# Substitutions in a minibinder against a hemipteran beta-lactamase-like protein 2 homolog

Target, beta-lactamase-like protein 2 homolog from Hemiptera: MNSLKSIPNIAKLTSNIILILGCNPGPMTLQGTNTYLIGTGKRRILLDTGEVDVPQYINNLKKVLEEEECDIEHIILTHWHHDHVGGIPDVLRLNSSDCKIWKFRRSDKQDDVLPSKISFDYLHDGQTLSTVGASLRVIHTPGHTTDHVILSMPDNKALFSGDTILGEATAVFEDLHDYIQSLLLIQKLEVDVIYPGHGSVIKNPREYVQYYLDHRKERENQVMEMLKTSKTSVTESDIVDAIYQGLDVRLHLAAENNVKQILVKFLKENKVEFKENKWRFIAKI

Starting binder: GPRLEVIELTPEEAEELLEEAEQARPTIVFRDNDGDTIFVYQIVKDGEPYVVVVSRNKDDGSLEASVQPYQPELDDVLQGALQLQRQQQ

Every structure and binding outcome here is a computed prediction, with no measurement behind it.

## 1. Gln68→Met

Binder Gln68, on strand 5, grazes target Leu247, Asp248 and Leu251. Does Gln68→Met enhance predicted affinity?

No, it is comparable, and the starting binder remains the working design. Methionine rests against target Leu247, apparently too small a gain to matter.

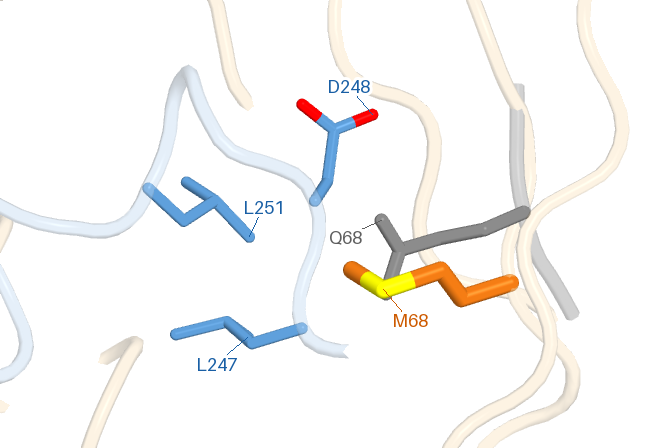
Gln68→Met near target Leu247, Asp248 and Leu251, with the old side chain gray, the new one orange and target residues blue. Throughout, dashed lines are the polar contacts of just the one model drawn; the text goes by what most predictions agree on, which may be fewer bonds.

## 2. Ala24→Val

Binder loop residue Ala24 has no steady target contact. How does Ala24→Val affect recognition?

Predicted recognition improves, and this variant becomes the working design. Valine nestles against target Met1 and Ser3, although binder Leu4 loses contact with target Gly246. The larger, branched side chain probably helps hold the target's N-terminus.

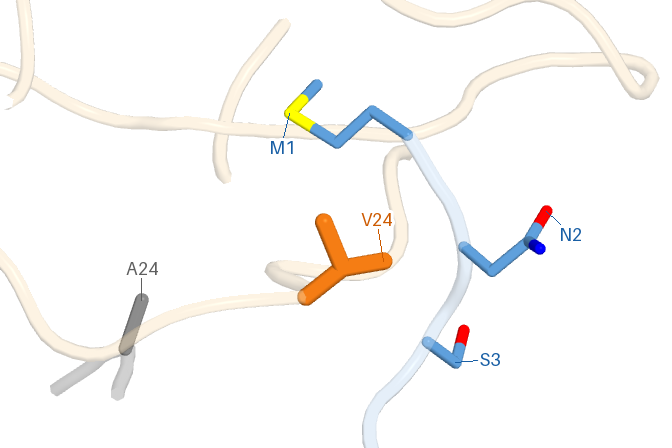
Ala24→Val beside target Met1, Asn2 and Ser3, with the old binder laid onto the new pose.

## 3. Val44→Glu and Gln79→Glu

Binder Val44, on strand 3, brushes target Met1. Binder Gln79, on helix 2, contacts target Phe173 and hydrogen-bonds to Asn258 and the Ala171 backbone. What do two glutamates do to affinity?

They leave predicted affinity about level, and neither is kept. Glu44 has no steady partner, while Glu79 hydrogen-bonds to target Thr170 and His215 and forms a salt bridge with Arg216. Lost contacts, including binder Glu22's bond to target Ser3, may offset these gains.

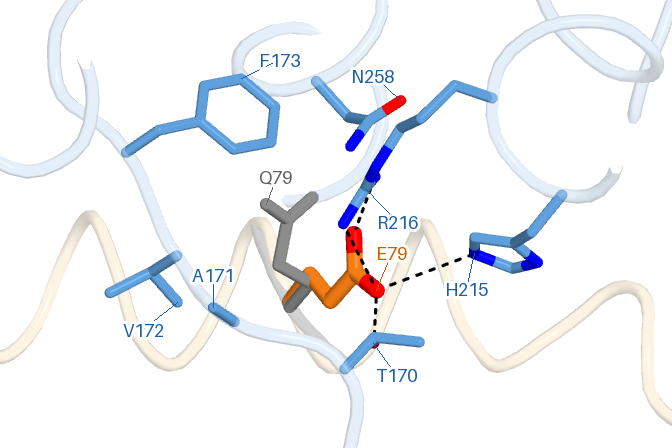
Gln79→Glu among target Thr170, Ala171, Phe173, His215, Arg216 and Asn258.

## 4. Tyr50→His

Binder Tyr50, on strand 4, only skims target Met1. Is Tyr50→His tolerated without loss of affinity?

Yes, computed affinity is essentially unchanged, and the working design keeps tyrosine. Histidine skims the same methionine, suggesting that neither ring contributes much to the interface.

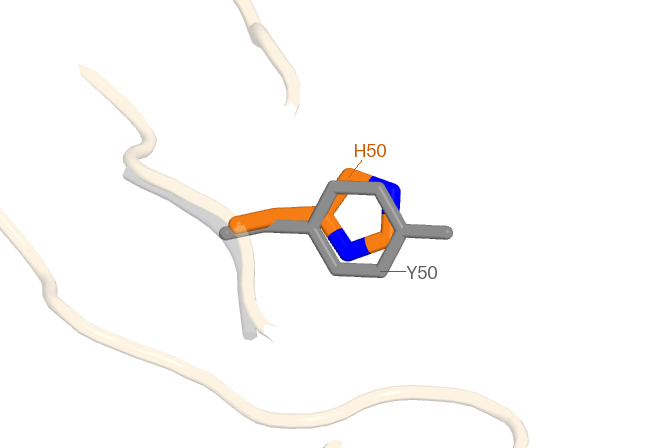
Tyr50→His, with no target residue close enough to be drawn.

## 5. Glu73→Gln and Gln79→Glu

On binder helix 2, Glu73 lightly touches target Arg219 and Tyr244, while Gln79 engages target Ala171, Phe173 and Asn258. Do these substitutions weaken binding?

No, modelled binding looks unaffected, and the working design stands. Gln73 makes a backbone hydrogen bond with target Arg219, and Glu79 again switches to target Thr170, His215 and Arg216. This looks like an even exchange of polar partners.

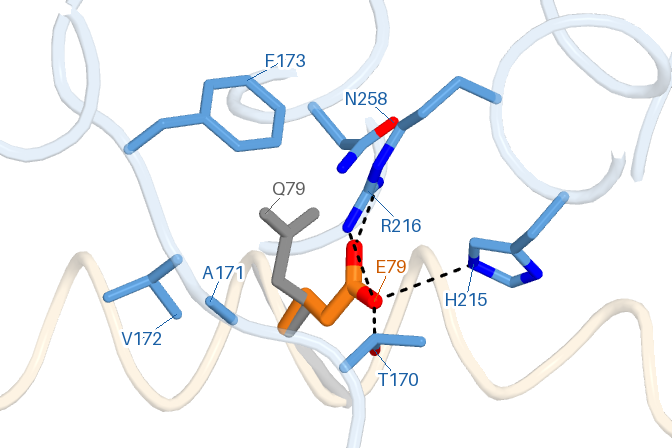
Gln79→Glu with target Thr170, Ala171, Phe173, His215, Arg216 and Asn258.

## 6. Pro26→Leu and Gln42→Trp

Binder loop residue Pro26 lies against target Gly26 and Pro27, and binder Gln42, on strand 3, against target Met1. With leucine and tryptophan there, would the binder hold on more firmly?

No, it is predicted to hold far less firmly, and both are discarded. Leu26 only grazes target Pro27 and Met28, and Trp42 has no steady contact. Binder Glu22, Val24 and Arg25 also lose contacts with the target's N-terminus. Losing proline's rigidity or adding tryptophan's bulk could each disturb this region.

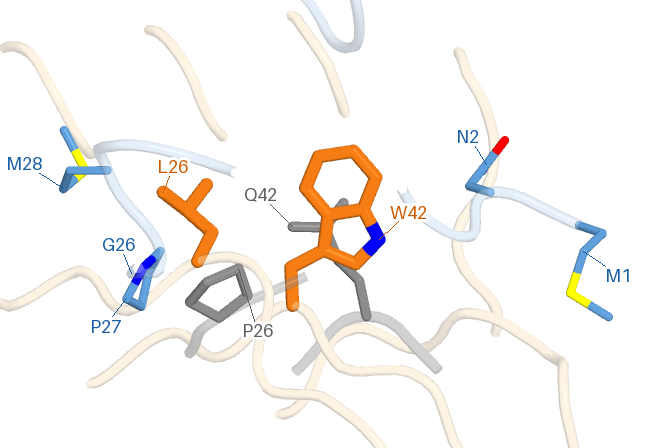
Pro26→Leu and Gln42→Trp near target Met1, Asn2, Gly26, Pro27 and Met28.

## 7. Val40→Leu and Val77→Lys

Binder Val40, on strand 3, just reaches target Leu251. Binder Val77, on helix 2, sits among target Tyr244, Leu247, Leu251 and Ala255. Does this variant show enhanced affinity over the working design?

No, predicted affinity is diminished, so both valines stay. Leu40 meets target Leu251 more fully, but Lys77 loses target Ala255, and binder Leu4 loses its hold on target Gln245 and Leu247. A charge in this hydrophobic patch is the likely cause, though lysine is not tested alone.

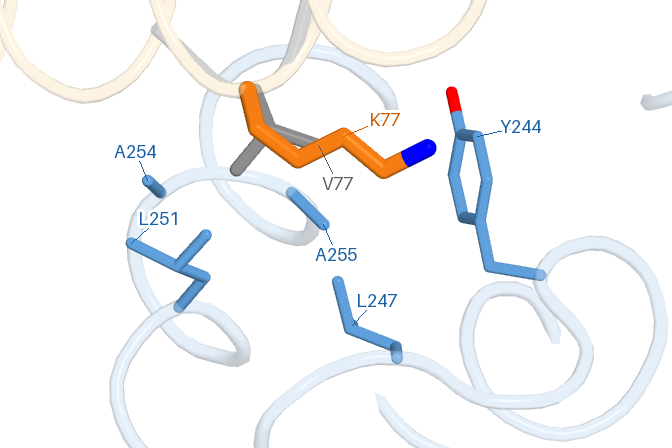
Val77→Lys among target Tyr244, Leu247, Leu251, Ala254 and Ala255.

## 8. Glu22→Lys and Asn33→Ser

In the binder's loops, Glu22 hydrogen-bonds to target Ser3 and Asn33 leans on target Leu253. What happens to recognition with lysine and serine in their places?

Predicted recognition suffers, and the variant is dropped. Lys22 finds no steady partner, the shorter Ser33 scarcely reaches target Leu253, and binder Arg25 and Pro49 lose contacts with the target's N-terminus. Lysine's side chain cannot accept a hydrogen bond as glutamate's does, but either substitution could be responsible.

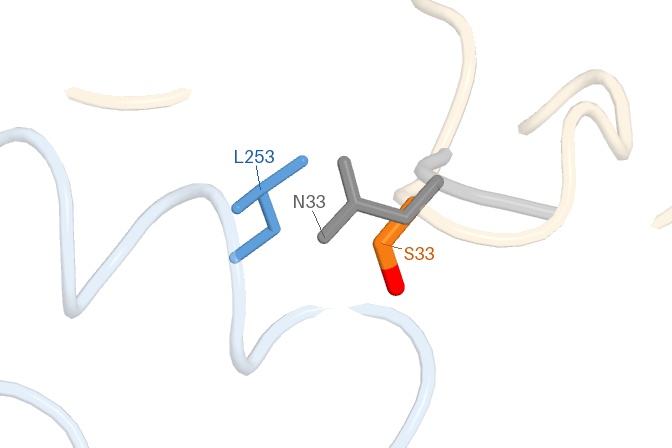
Asn33→Ser beside target Leu253.

## 9. Glu73→Gln and Gln85→Ala

On binder helix 2, Glu73 brushes target Arg219 and Tyr244, and Gln85 rests on target Met28. What does this pair of substitutions do to affinity?

It raises predicted affinity, and both join Val24 in the working design. Gln73 settles against target Tyr244, while Ala85 hardly reaches target Met28. Binder Leu4 regains target Gly246, and binder Val24 adds target Asn2. The helix may seat better. Gln73 brings no gain in variant 5, which hints at alanine or the combination, but neither substitution is isolated.

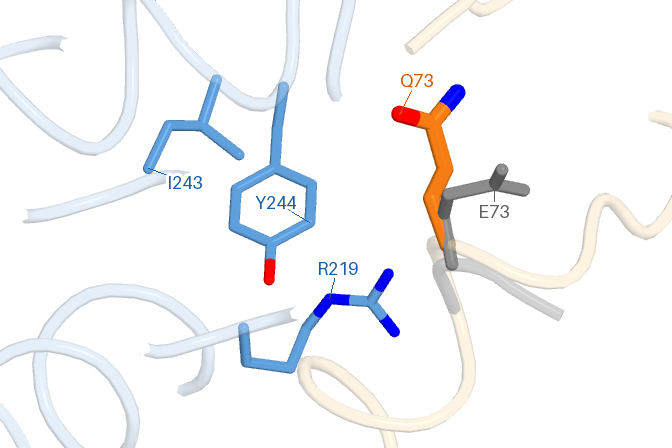
Glu73→Gln near target Arg219, Ile243 and Tyr244.

## 10. Gln79→Glu and Gln87→Glu

Binder Gln79 now hydrogen-bonds to target Arg216 as well as Ala171 and Asn258. Further along helix 2, binder Gln87 grazes target Asn257. Are glutamates tolerated at both positions?

Yes, with expected affinity about unchanged, though neither is adopted. Glu79 once more bonds to target Thr170, His215 and Arg216, and Glu87 remains peripheral. The salt bridge to Arg216 seems only to replace what glutamine already provides.

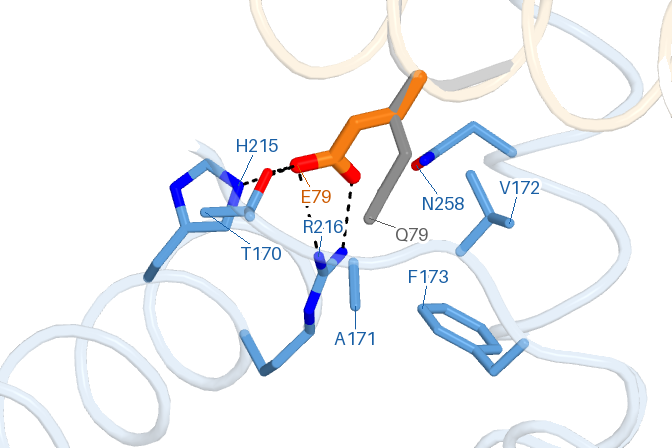
Gln79→Glu surrounded by target Thr170, Ala171, Phe173, His215, Arg216 and Asn258.

## 11. Gln79→Ala and Ala85→Ser

On binder helix 2, Gln79 engages target Ala171, Phe173, Arg216 and Asn258, whereas Ala85 merely skims target Met28. Does this variant weaken binding?

Yes, predicted binding weakens, and it is set aside. Ala79 only brushes target Val172, and Ser85 has no steady contact. Unlike glutamate, alanine offers nothing in place of glutamine's hydrogen bonds. That probably explains the loss, although serine may contribute.

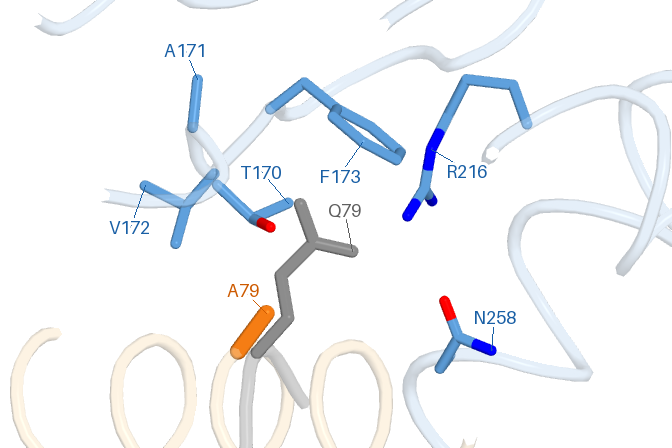
Gln79→Ala near target Ala171, Val172, Phe173, Arg216 and Asn258.

## 12. Asp76→Ser

Binder Asp76, on helix 2, forms salt bridges with target Arg216 and Arg219 and hydrogen-bonds to His215. With serine instead, would the binder hold on more firmly?

No, it is modelled to hold about as firmly as before, and aspartate stays. Serine gives up the salt bridges but hydrogen-bonds to target Arg219 and makes a backbone hydrogen bond with Asn258. These may compensate, particularly as salt bridges must repay the cost of stripping water from their charges.

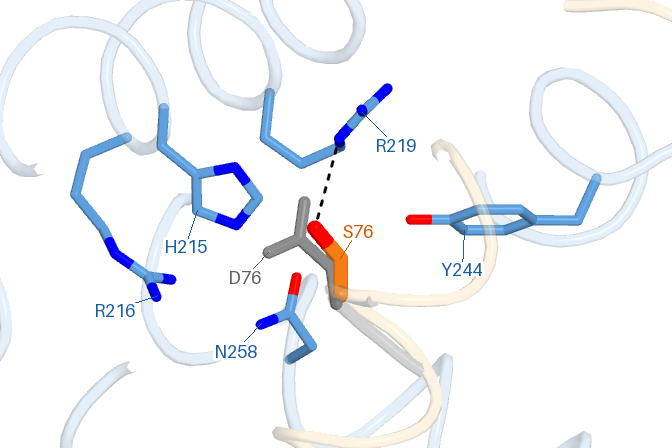
Asp76→Ser among target His215, Arg216, Arg219, Tyr244 and Asn258.

## 13. Glu22→Leu

Binder loop residue Glu22 hydrogen-bonds to target Ser3. Does Glu22→Leu enhance affinity?

No, predicted affinity is greatly diminished, and glutamate is retained. Leucine makes no steady contact, and binder Val24 loses target Met1, Asn2 and Ser3. As the Lys22 variant also sheds contacts in this region, glutamate's hydrogen bond probably helps position the target's N-terminus against the loop.

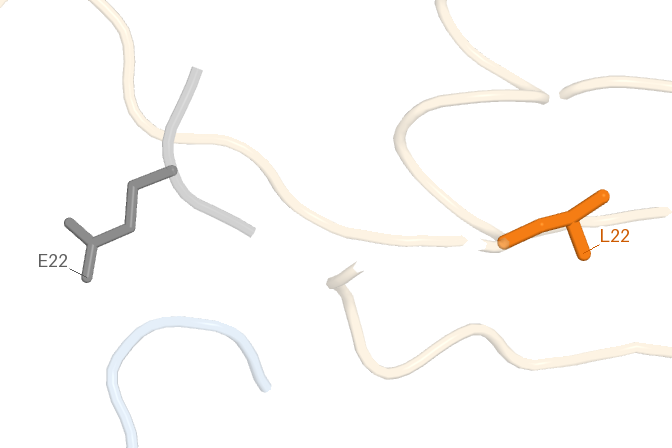
Glu22→Leu, with the old binder laid onto the new pose and no target residue close enough to be drawn.

## 14. Gln68→Met

In the current working design, strand 5 residue Gln68 lightly touches target Asp248 and Leu251. How does Gln68→Met affect recognition in this setting?

Predicted recognition looks essentially the same, so glutamine stays. Methionine now lies against target Asp248. As in variant 1, closer contact here appears to add little.

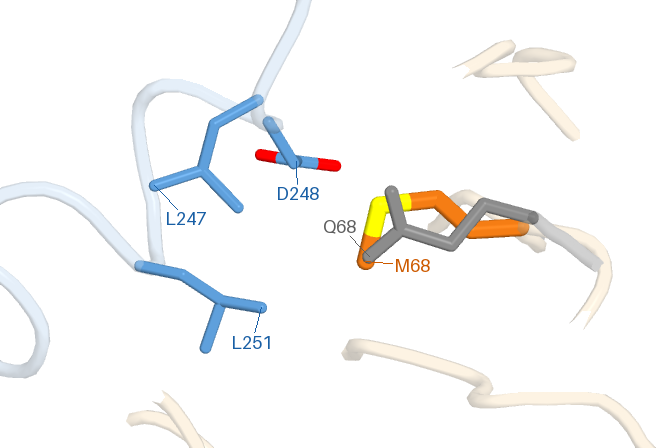
Gln68→Met beside target Leu247, Asp248 and Leu251.

## 15. Leu4→Asp and Ala81→Tyr

Binder loop residue Leu4 fits against target Tyr244, Gly246 and Leu247, and its backbone hydrogen-bonds to that of Gln245. Binder Ala81, on helix 2, grazes target Ala254. What do aspartate and tyrosine do to affinity?

They sharply reduce predicted affinity, and neither is kept. Asp4 retains only a glancing contact with target Gly246. Tyr81 meets target Leu251 and Ala254 and hydrogen-bonds to the Arg250 backbone, while binder Gln79 loses its bond to target Asn258. Replacing a hydrophobic anchor with a charge is a plausible cause, but tyrosine's bulk may also shift the helix.

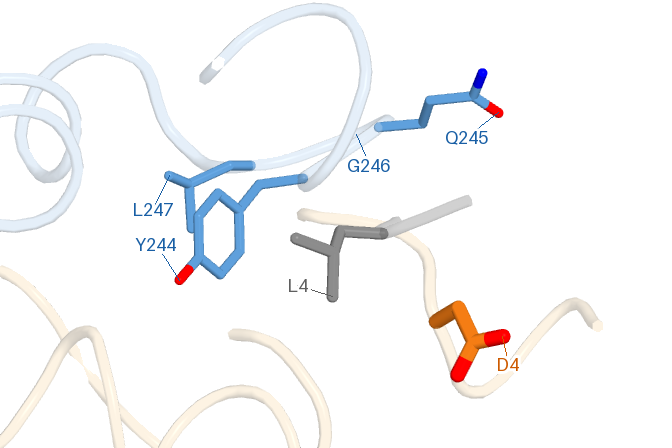
Leu4→Asp near target Tyr244, Gln245, Gly246 and Leu247.

## What the target wants from a binder

The best design is variant 9, carrying Ala24→Val, Glu73→Gln and Gln85→Ala. It is predicted to bind far better than the starting binder.

Final binder: GPRLEVIELTPEEAEELLEEAEQVRPTIVFRDNDGDTIFVYQIVKDGEPYVVVVSRNKDDGSLEASVQPYQPQLDDVLQGALQLARQQQ

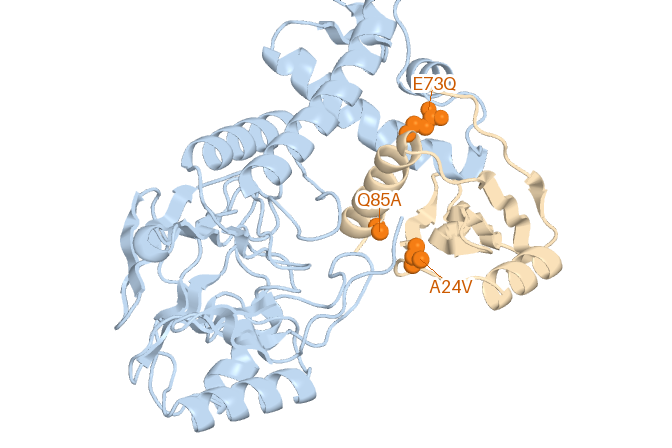
The final complex, with the target pale blue, the binder pale orange and side chains that differ from the start as orange spheres.

The predictions favor a binder that holds the target's N-terminus. Single substitutions support glutamate at binder position 22, bonding to target Ser3, and valine at 24. Paired substitutions suggest, less conclusively, keeping hydrophobic binder Leu4 and Val77 against the patch around target Tyr244 and Leu247, and binder Pro26 against target Gly26 and Pro27. On binder helix 2, they favor a long hydrogen-bonding side chain at 79, either glutamine or glutamate, and Gln73 together with Ala85.

Binder positions 50, 68 and 76 accept the alternatives tried without predicted benefit. The predictions argue against leucine at 22 and, with less certainty, against lysine there, charges at 4 or 77, alanine at 79, and the bulky pairing of Leu26 with Trp42.